# Reading a nanobody interface one mutation at a time

The target is a bacterial mRNA interferase toxin of the RelE/StbE family, part of a type II toxin-antitoxin system.

Target sequence: MSPRFERQLKRFYRRNPQLRQRVRETFRSLELDPFQPRLRLHALRGNFEGFHAVRIDYSNRIILTLRIETKSIRLIDIGSHDEVYR

Starting nanobody: QVQLVESGGGLVRTGGSLRLSCAASGSSDSIDFAKWYRQAPGLQREWIATILDGDPSAYASSVEGRFTGSRENEETVYLYLNNLEPEDTAVYYCEVFISEDSRNYWGQGTQVTVSS

Predicted complex (target, then binder):
Amino acid sequence: MSPRFERQLKRFYRRNPQLRQRVRETFRSLELDPFQPRLRLHALRGNFEGFHAVRIDYSNRIILTLRIETKSIRLIDIGSHDEVYR
Amino acid sequence: QVQLVESGGGLVRTGGSLRLSCAASGSSDSIDFAKWYRQAPGLQREWIATILDGDPSAYASSVEGRFTGSRENEETVYLYLNNLEPEDTAVYYCEVFISEDSRNYWGQGTQVTVSS
């Protein structure tokens, strides 16, 4: 887990304490299979070009790197749709 | 007014290396995101790197392992180009986002030419 993600996760939990369980379920889903349709994995454009996002709920996303060759994922950021698509 | 100054381009032989820099001037605010692009003659502009503060950067597959981005400070971003090939010949552009301005800024580009 990157230092950036740890900072952003702490801030996200402070702003959205009710979403702790949903975020943990999203982490478990990512560990099992990041390509599950419910995660809605997709490439980002704009400031996060080169990164991907998965869905937590209607309003919130996790930003990550995905390297298919090594099947590795690094969590980068967590936040609202507006912050991700800025 | 913020202005970006790109530098570090030039002529280099195959296998050589260059360091490109992108410096924001005219603002005391820090760069939040920096992106590098390149455009070869007759081709569309290609995204090649996104540089974050203190975290993993992202790279296009065509340059992964050969190019490395870093930040010198809050106002300057580097792109290290290693093991250059003639196909890397292009004008290289930097785009930065400064959140205090809520704006993206572009440089005018720096030419990289890789000879055989």

Nothing here was measured in a laboratory: the structures and the binding outcomes are all computational predictions.

## F33Y/D55G/P56H/F97D

Counting straight along the nanobody chain, this candidate changes F33 in CDR1, D55 and P56 in CDR2, and F97 in CDR3. Due to F33Y/D55G/P56H/F97D, the predicted interaction is undermined, so the starting design stays the incumbent. The model settles on no reliable placement for either version, so there are no contacts to compare. F97D is the most drastic swap chemically, a large aromatic ring for a small negative charge, but four mutations arrived together and none can be singled out.

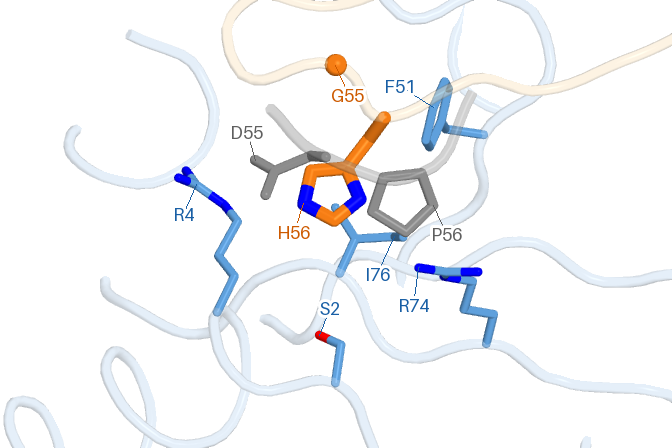
P56H and D55G with the target's S2, R4, F51, R74 and I76, the old side chains gray, the new ones orange and the target's residues blue, and the old binder laid onto the new pose. Here and below, any dashes link polar atoms that lie close in one sampled model; the description keeps to bonds found in a majority of the models.

## F97Q

Here F97 in CDR3 changes alone, from an aromatic ring to a polar amide. In the F97Q variant, recognition of the target is predicted to be poorer, and the incumbent remains the starting design. The placement is still unsettled, so what F97 touches is unknown at this stage. Because nothing else changed, the loss does belong to this position. A plausible reading is that the binder needs the greasy bulk of phenylalanine here, which glutamine gives up.

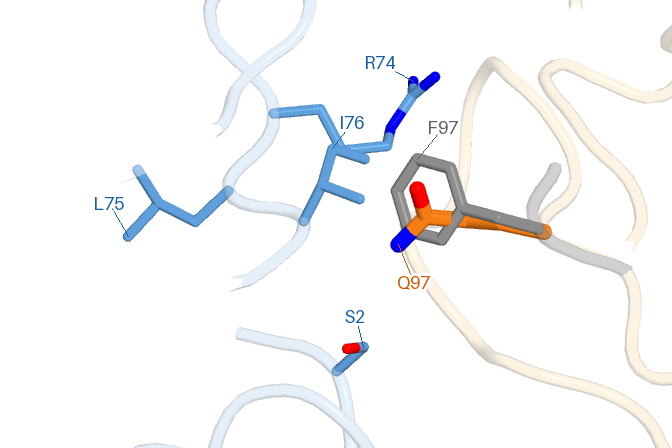
F97Q near the target's S2, R74, L75 and I76, with the old binder laid onto the new pose.

## T50D/L52N/P56L/N104A

Three of these mutations fall in CDR2 and one, N104A, in CDR3. Predicted annotation for T50D/L52N/P56L/N104A: affinity-reducing. The starting design is kept. Again there is no dependable pose on either side of the change. L52N replaces a hydrophobic side chain with a polar one while P56L does roughly the reverse, so the candidate mixes opposing chemistry, and the result cannot be assigned to any one part of it.

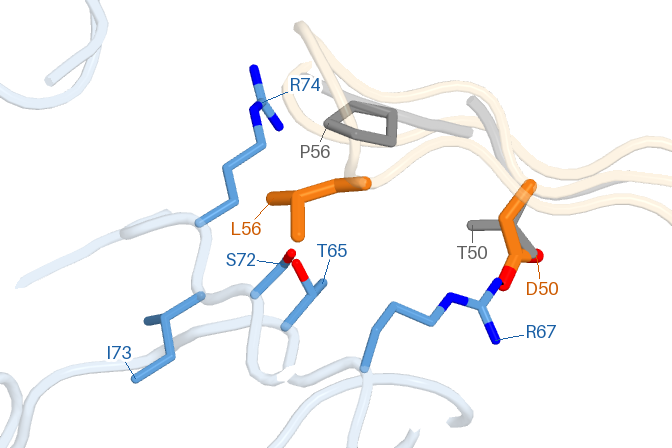
P56L and T50D with the target's T65, R67, S72, I73 and R74, the old binder laid onto the new pose.

## F33E/D55N

This candidate puts a negative charge at position 33 in CDR1 and removes one at position 55 in CDR2. For the F33E/D55N variant, binding to the target probably deteriorates, according to the prediction, and the incumbent does not change. The target has many arginines, yet an added glutamate brings no predicted benefit in this pairing. With no trustworthy contacts and two mutations made at once, the cause stays open.

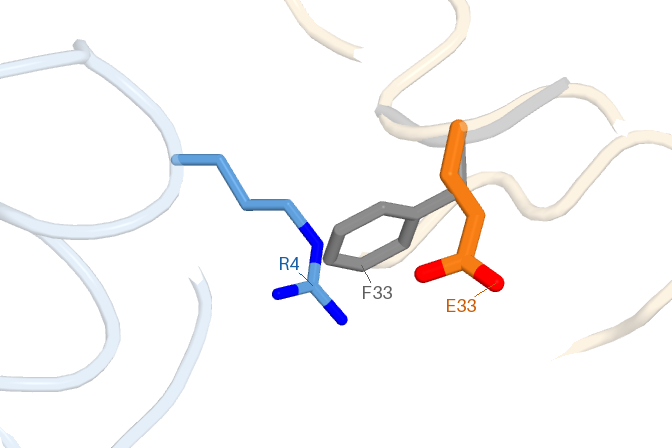
F33E near the target's R4, with the old binder laid onto the new pose.

## F33I/P56N

The same CDR1 position now receives isoleucine, a smaller hydrophobic side chain without a ring, while P56 in CDR2 becomes asparagine. F33I/P56N likely makes the binder, relative to the incumbent, a far tighter one by prediction, and it becomes the new incumbent.

It also brings the first pose clear enough to read. The binder's I33 rests against the target's N47 and F48, and its N56 lies against I76. Isoleucine probably suits the hydrophobic face of F48, but the two mutations were not separated, so the gain belongs to the pair.

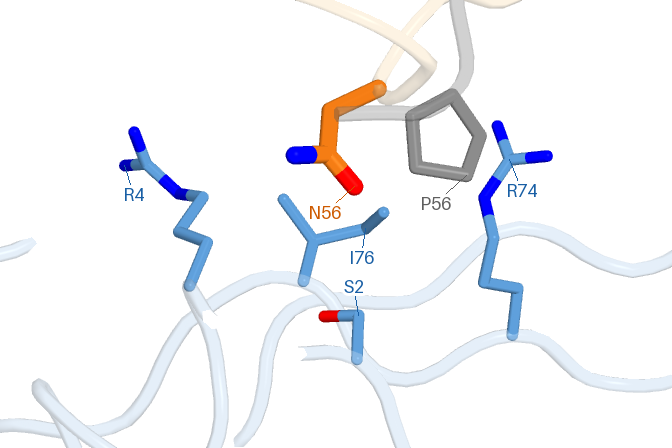
P56N with the target's S2, R4, R74 and I76.

## D55Y/S57D

Both mutations are in CDR2 and build on the I33/N56 design. Due to D55Y/S57D, the predicted interaction is severely undermined, and the incumbent holds.

In the incumbent, D55 only grazes the target's R74, and S57 has slight contact with F51 and T65. In the variant, the backbone at Y55 hydrogen-bonds to R74, and D57 touches the same two residues as before. Elsewhere, the binder's D53 loses its salt bridge with R4. Losing that charge pairing may well outweigh the new backbone bond, though which mutation is responsible is unclear.

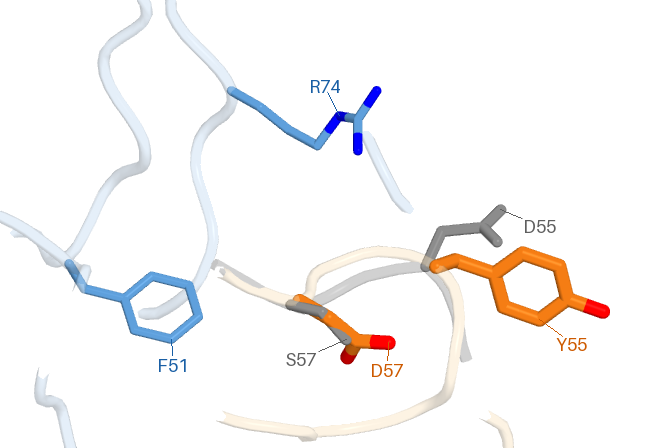
S57D and D55Y with the target's F51 and R74.

## T50Y/S57D

S57D returns, this time beside a bulky aromatic at position 50 in CDR2. In the T50Y/S57D variant, predicted recognition of the target is much poorer, so the incumbent is retained.

The incumbent's T50 does two jobs: its side chain hydrogen-bonds to the backbone of the target's E49, and it packs against F51. The variant has no reliable pose, so it cannot be said what replaces those contacts. Tyrosine is far larger than threonine and may not fit the same space, but S57D changed too.

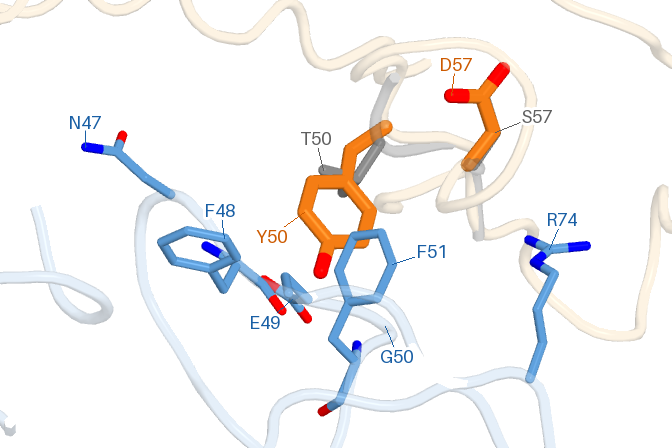
T50Y and S57D with the target's N47, F48, E49, G50, F51 and R74, the variant laid onto the earlier design's pose.

## T50D/L52V/D53Y/F97Y

This candidate alters three CDR2 positions and one in CDR3. Predicted annotation for T50D/L52V/D53Y/F97Y: affinity-reducing. The incumbent stays in place.

The binder also sits differently on the target. D50 now forms a salt bridge with R67, and Y97 packs against F48, F51, I76 and D77, with a hydrogen bond to D77. In exchange, T50's bond to the E49 backbone is gone, V52 has moved from F48 and F51 to R74, and the D53 salt bridge with R4 is reduced to a faint touch by Y53. The new contacts look respectable singly, but apparently do not repay the old set.

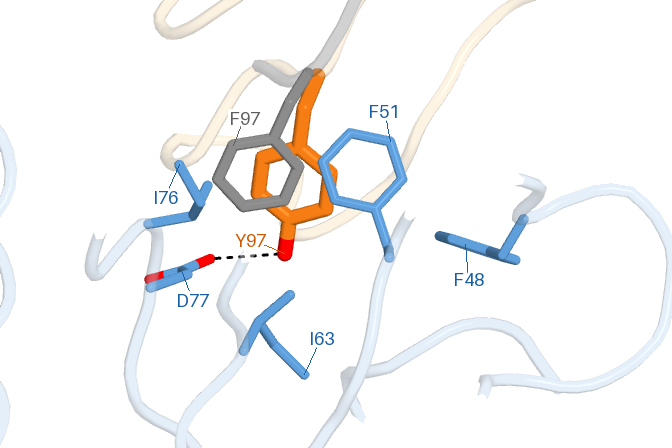
F97Y with the target's F48, F51, I63, I76 and D77, the old binder laid onto the new pose.

## S57A

S57 in CDR2 is now tested alone, losing only its hydroxyl group. For the S57A variant, binding to the target probably persists unchanged, as predicted, and the incumbent is not replaced. Serine and alanine both make the same light contact with the target's F51 and T65. The hydroxyl therefore seems to contribute little, which fits a small side chain at the margin of the interface.

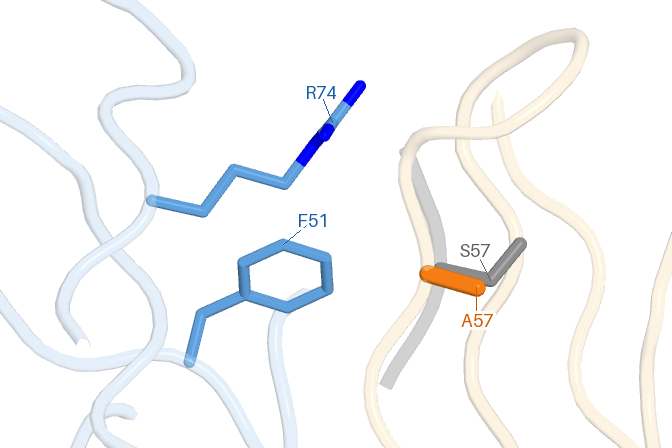
S57A with the target's F51 and R74.

## A58L

Next to it in CDR2, A58 grows into leucine. A58L likely makes the binder, relative to the incumbent, a much looser one by prediction, and the incumbent stands.

The incumbent's A58 packs against the target's G50 and F51. With leucine there, the model no longer finds a dependable pose. Leucine is just as hydrophobic in character, so size is the likelier problem: the space beside G50 and F51 probably has no room for the longer side chain.

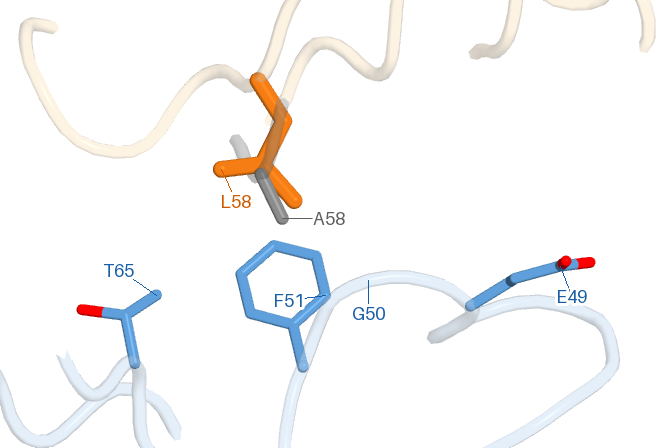
A58L with the target's E49, G50, F51 and T65.

## D55F

Position 55 in CDR2 gets an aromatic again, this time with no other change. Due to D55F, the predicted interaction is heavily undermined, and the incumbent is kept.

F55 has the same marginal contact with the target's R74 that D55 had. The visible loss is elsewhere, where the binder's framework residue E64 no longer packs on R67. Phenylalanine cannot offer the negative charge that aspartate holds near arginine, which may be part of the cost, but the contacts alone do not account for so large a drop.

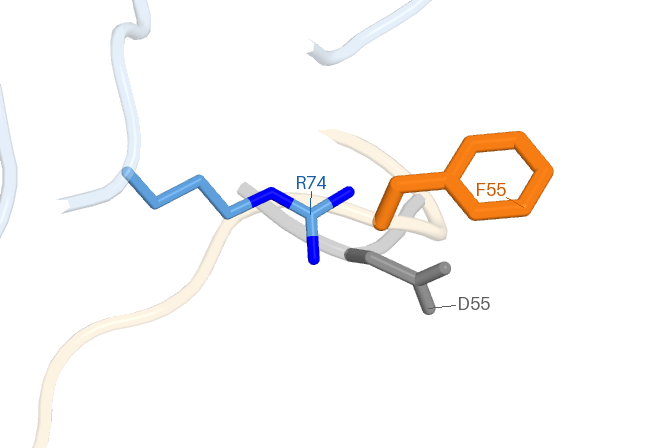
D55F with the target's R74.

## S28G/N56Y/S57A/S99R

This candidate spans all three loops: S28G in CDR1, N56Y and S57A in CDR2, and S99R in CDR3. In the S28G/N56Y/S57A/S99R variant, recognition of the target is predicted to be better, and it takes over as the incumbent.

Position 56 changes most. N56 packed only against I76, whereas Y56 reaches R4, F48, F51, I76 and D77. The backbone at A57 gains a hydrogen bond to R74, and the binder's K35 now packs on E49. R99, by contrast, sits near the target's R86, a pairing of like charges that should not help. The broad aromatic surface of Y56 is the likeliest source of the gain, though the four mutations were not tested apart.

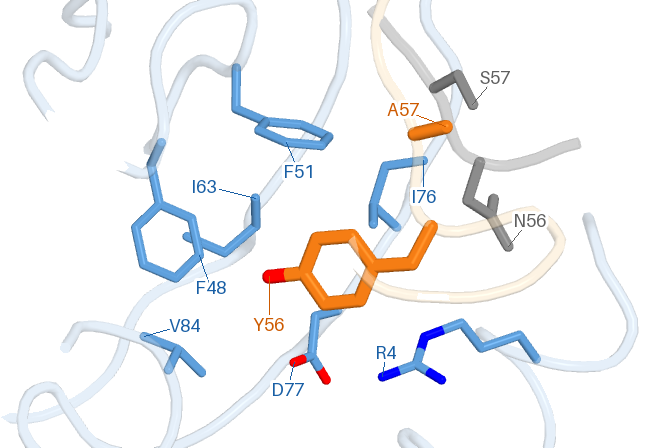
N56Y and S57A with the target's R4, F48, F51, I63, I76, D77 and V84.

## I33P/Y56L/A58G/F97L

Four contact positions change together: I33 in CDR1, Y56 and A58 in CDR2, and F97 in CDR3. Predicted annotation for I33P/Y56L/A58G/F97L: strongly affinity-reducing. The incumbent is unchanged.

Before the change, I33 packs on N47 and F48, Y56 covers its five target residues, A58 meets G50 and F51, and F97 lies against N47. Afterwards no reliable pose remains. Two aromatic rings are lost at once, which probably strips away much of the packing surface, but the separate contributions cannot be told apart.

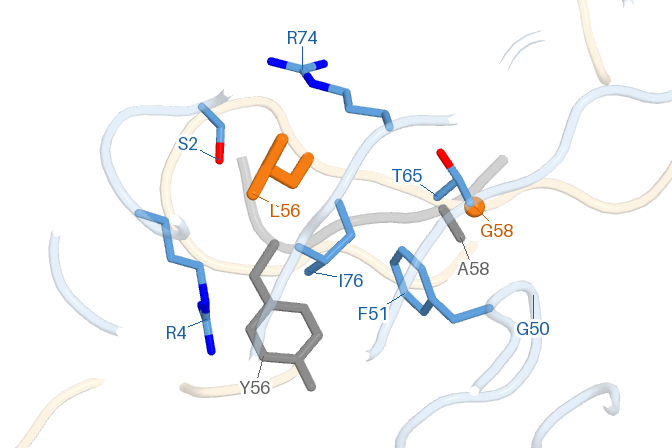
Y56L and A58G with the target's S2, R4, G50, F51, T65, R74 and I76.

## D32N/L52I

D32 in CDR1 loses its charge, and L52 in CDR2 is swapped for its isomer. For the D32N/L52I variant, binding to the target probably deteriorates, by prediction, so the incumbent carries on.

D32 forms a salt bridge with the target's R86 and packs on it; N32 has no lasting contact. I52 keeps leucine's packing against F48 and F51. Also lost are the backbone hydrogen bond from D55 to R74 and the contact between Y56 and F48. The missing charge opposite R86 is the plainest explanation, though L52I may contribute.

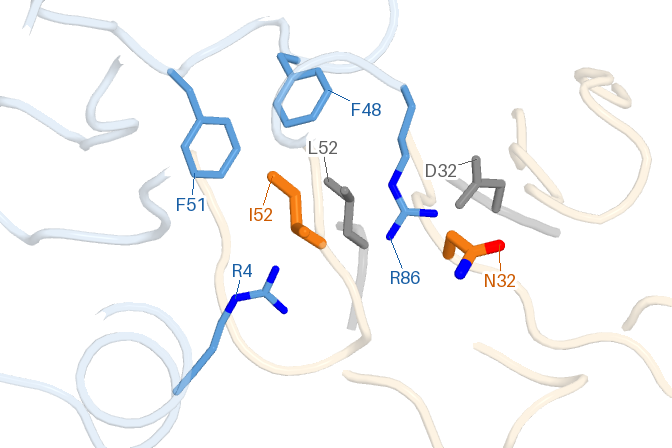
L52I and D32N with the target's R4, F48, F51 and R86.

## G54E

G54 in CDR2 gains a long, negatively charged side chain. G54E likely makes the binder, relative to the incumbent, a tighter one by prediction, and it becomes the incumbent.

Neither G54 nor E54 has a steady contact with the target. Some contacts even disappear: D32 packing on R86, the D53 salt bridge with R4, and the D55 backbone hydrogen bond to R74. The contacts therefore do not explain this improvement. A general attraction between the added negative charge and the arginine-rich target is possible, but unproven.

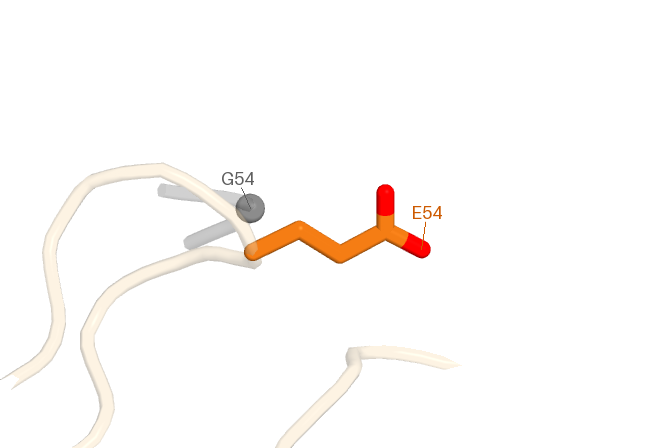
G54E, with no target residue close enough to be drawn.

## K35R/Y59T

K35 in CDR1 becomes arginine, keeping its positive charge, while Y59 in CDR2 shrinks to threonine. Due to K35R/Y59T, the predicted interaction is badly undermined, and the incumbent survives.

K35 is a busy residue: it hydrogen-bonds to the backbone of the target's G46, packs on N47 and E49, and forms a salt bridge with E49. Y59 only brushes R67. The variant has no dependable pose. Arginine is bulkier than lysine and may not fit K35's place, but Y59T could also matter.

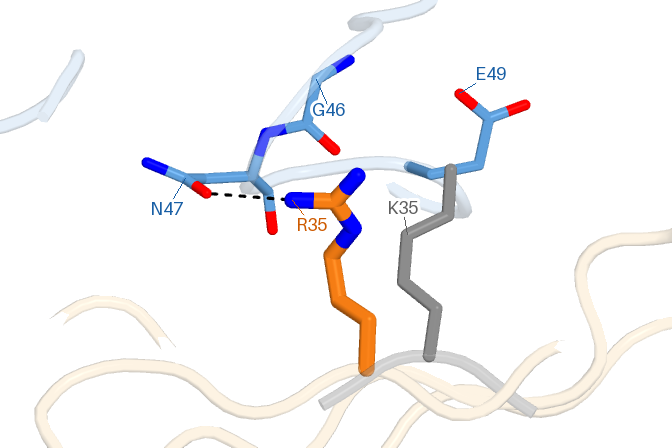
K35R with the target's G46, N47 and E49.

## The resulting design

The best design overall is the G54E candidate, which also carries F33I, N56Y (originally P56), S28G, S57A and S99R. It is predicted to bind far better than the starting nanobody, with moderate confidence in its interface.

Final nanobody: QVQLVESGGGLVRTGGSLRLSCAASGSGDSIDIAKWYRQAPGLQREWIATILDEDYAAYASSVEGRFTGSRENEETVYLYLNNLEPEDTAVYYCEVFIREDSRNYWGQGTQVTVSS

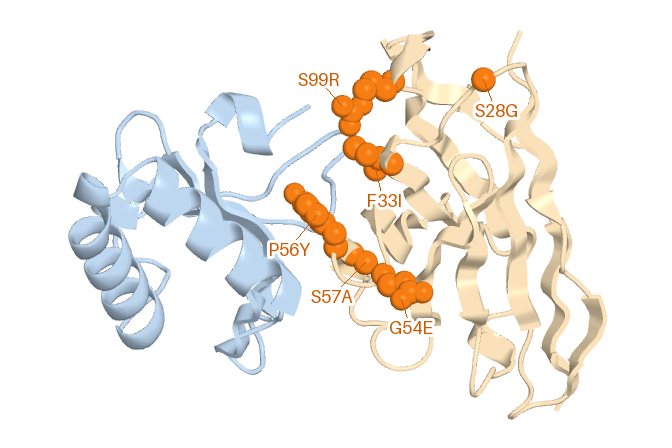
The whole final complex, with the target pale blue, the binder pale orange, and the side chains that differ from the start as orange spheres.

## What this target wants from a binder

The predictions favor a binder centered on the target's loop from G46 to F51, with charged contacts around it. Position 33 does best with isoleucine against N47 and F48; the candidates with tyrosine, glutamate or proline there all fared worse, though always alongside other mutations. Position 56 appears to favor a broad aromatic, since tyrosine spans R4, F48, F51, I76 and D77. At 97, phenylalanine is worth keeping: glutamine alone weakens predicted binding, and no candidate with another residue there did better.

Space is limited near G50 and F51. Position 58 should stay small, as leucine alone is very costly, and T50 is best left to bond with the E49 backbone and pack on F51. Leucine at 52 adds hydrophobic contact with F48 and F51.

Charge should complement the target. The predictions favor acids facing its arginines, with D32 opposite R86 and E64 opposite R67, and lysine at 35 facing E49. Aspartate at 55 should not give way to an aromatic. Glutamate at 54 helps for reasons the contacts do not show, and alanine at 57 is harmless. The things to avoid are oversized side chains in tight places, lost acids near arginines, and trading an established set of contacts for a few attractive new ones.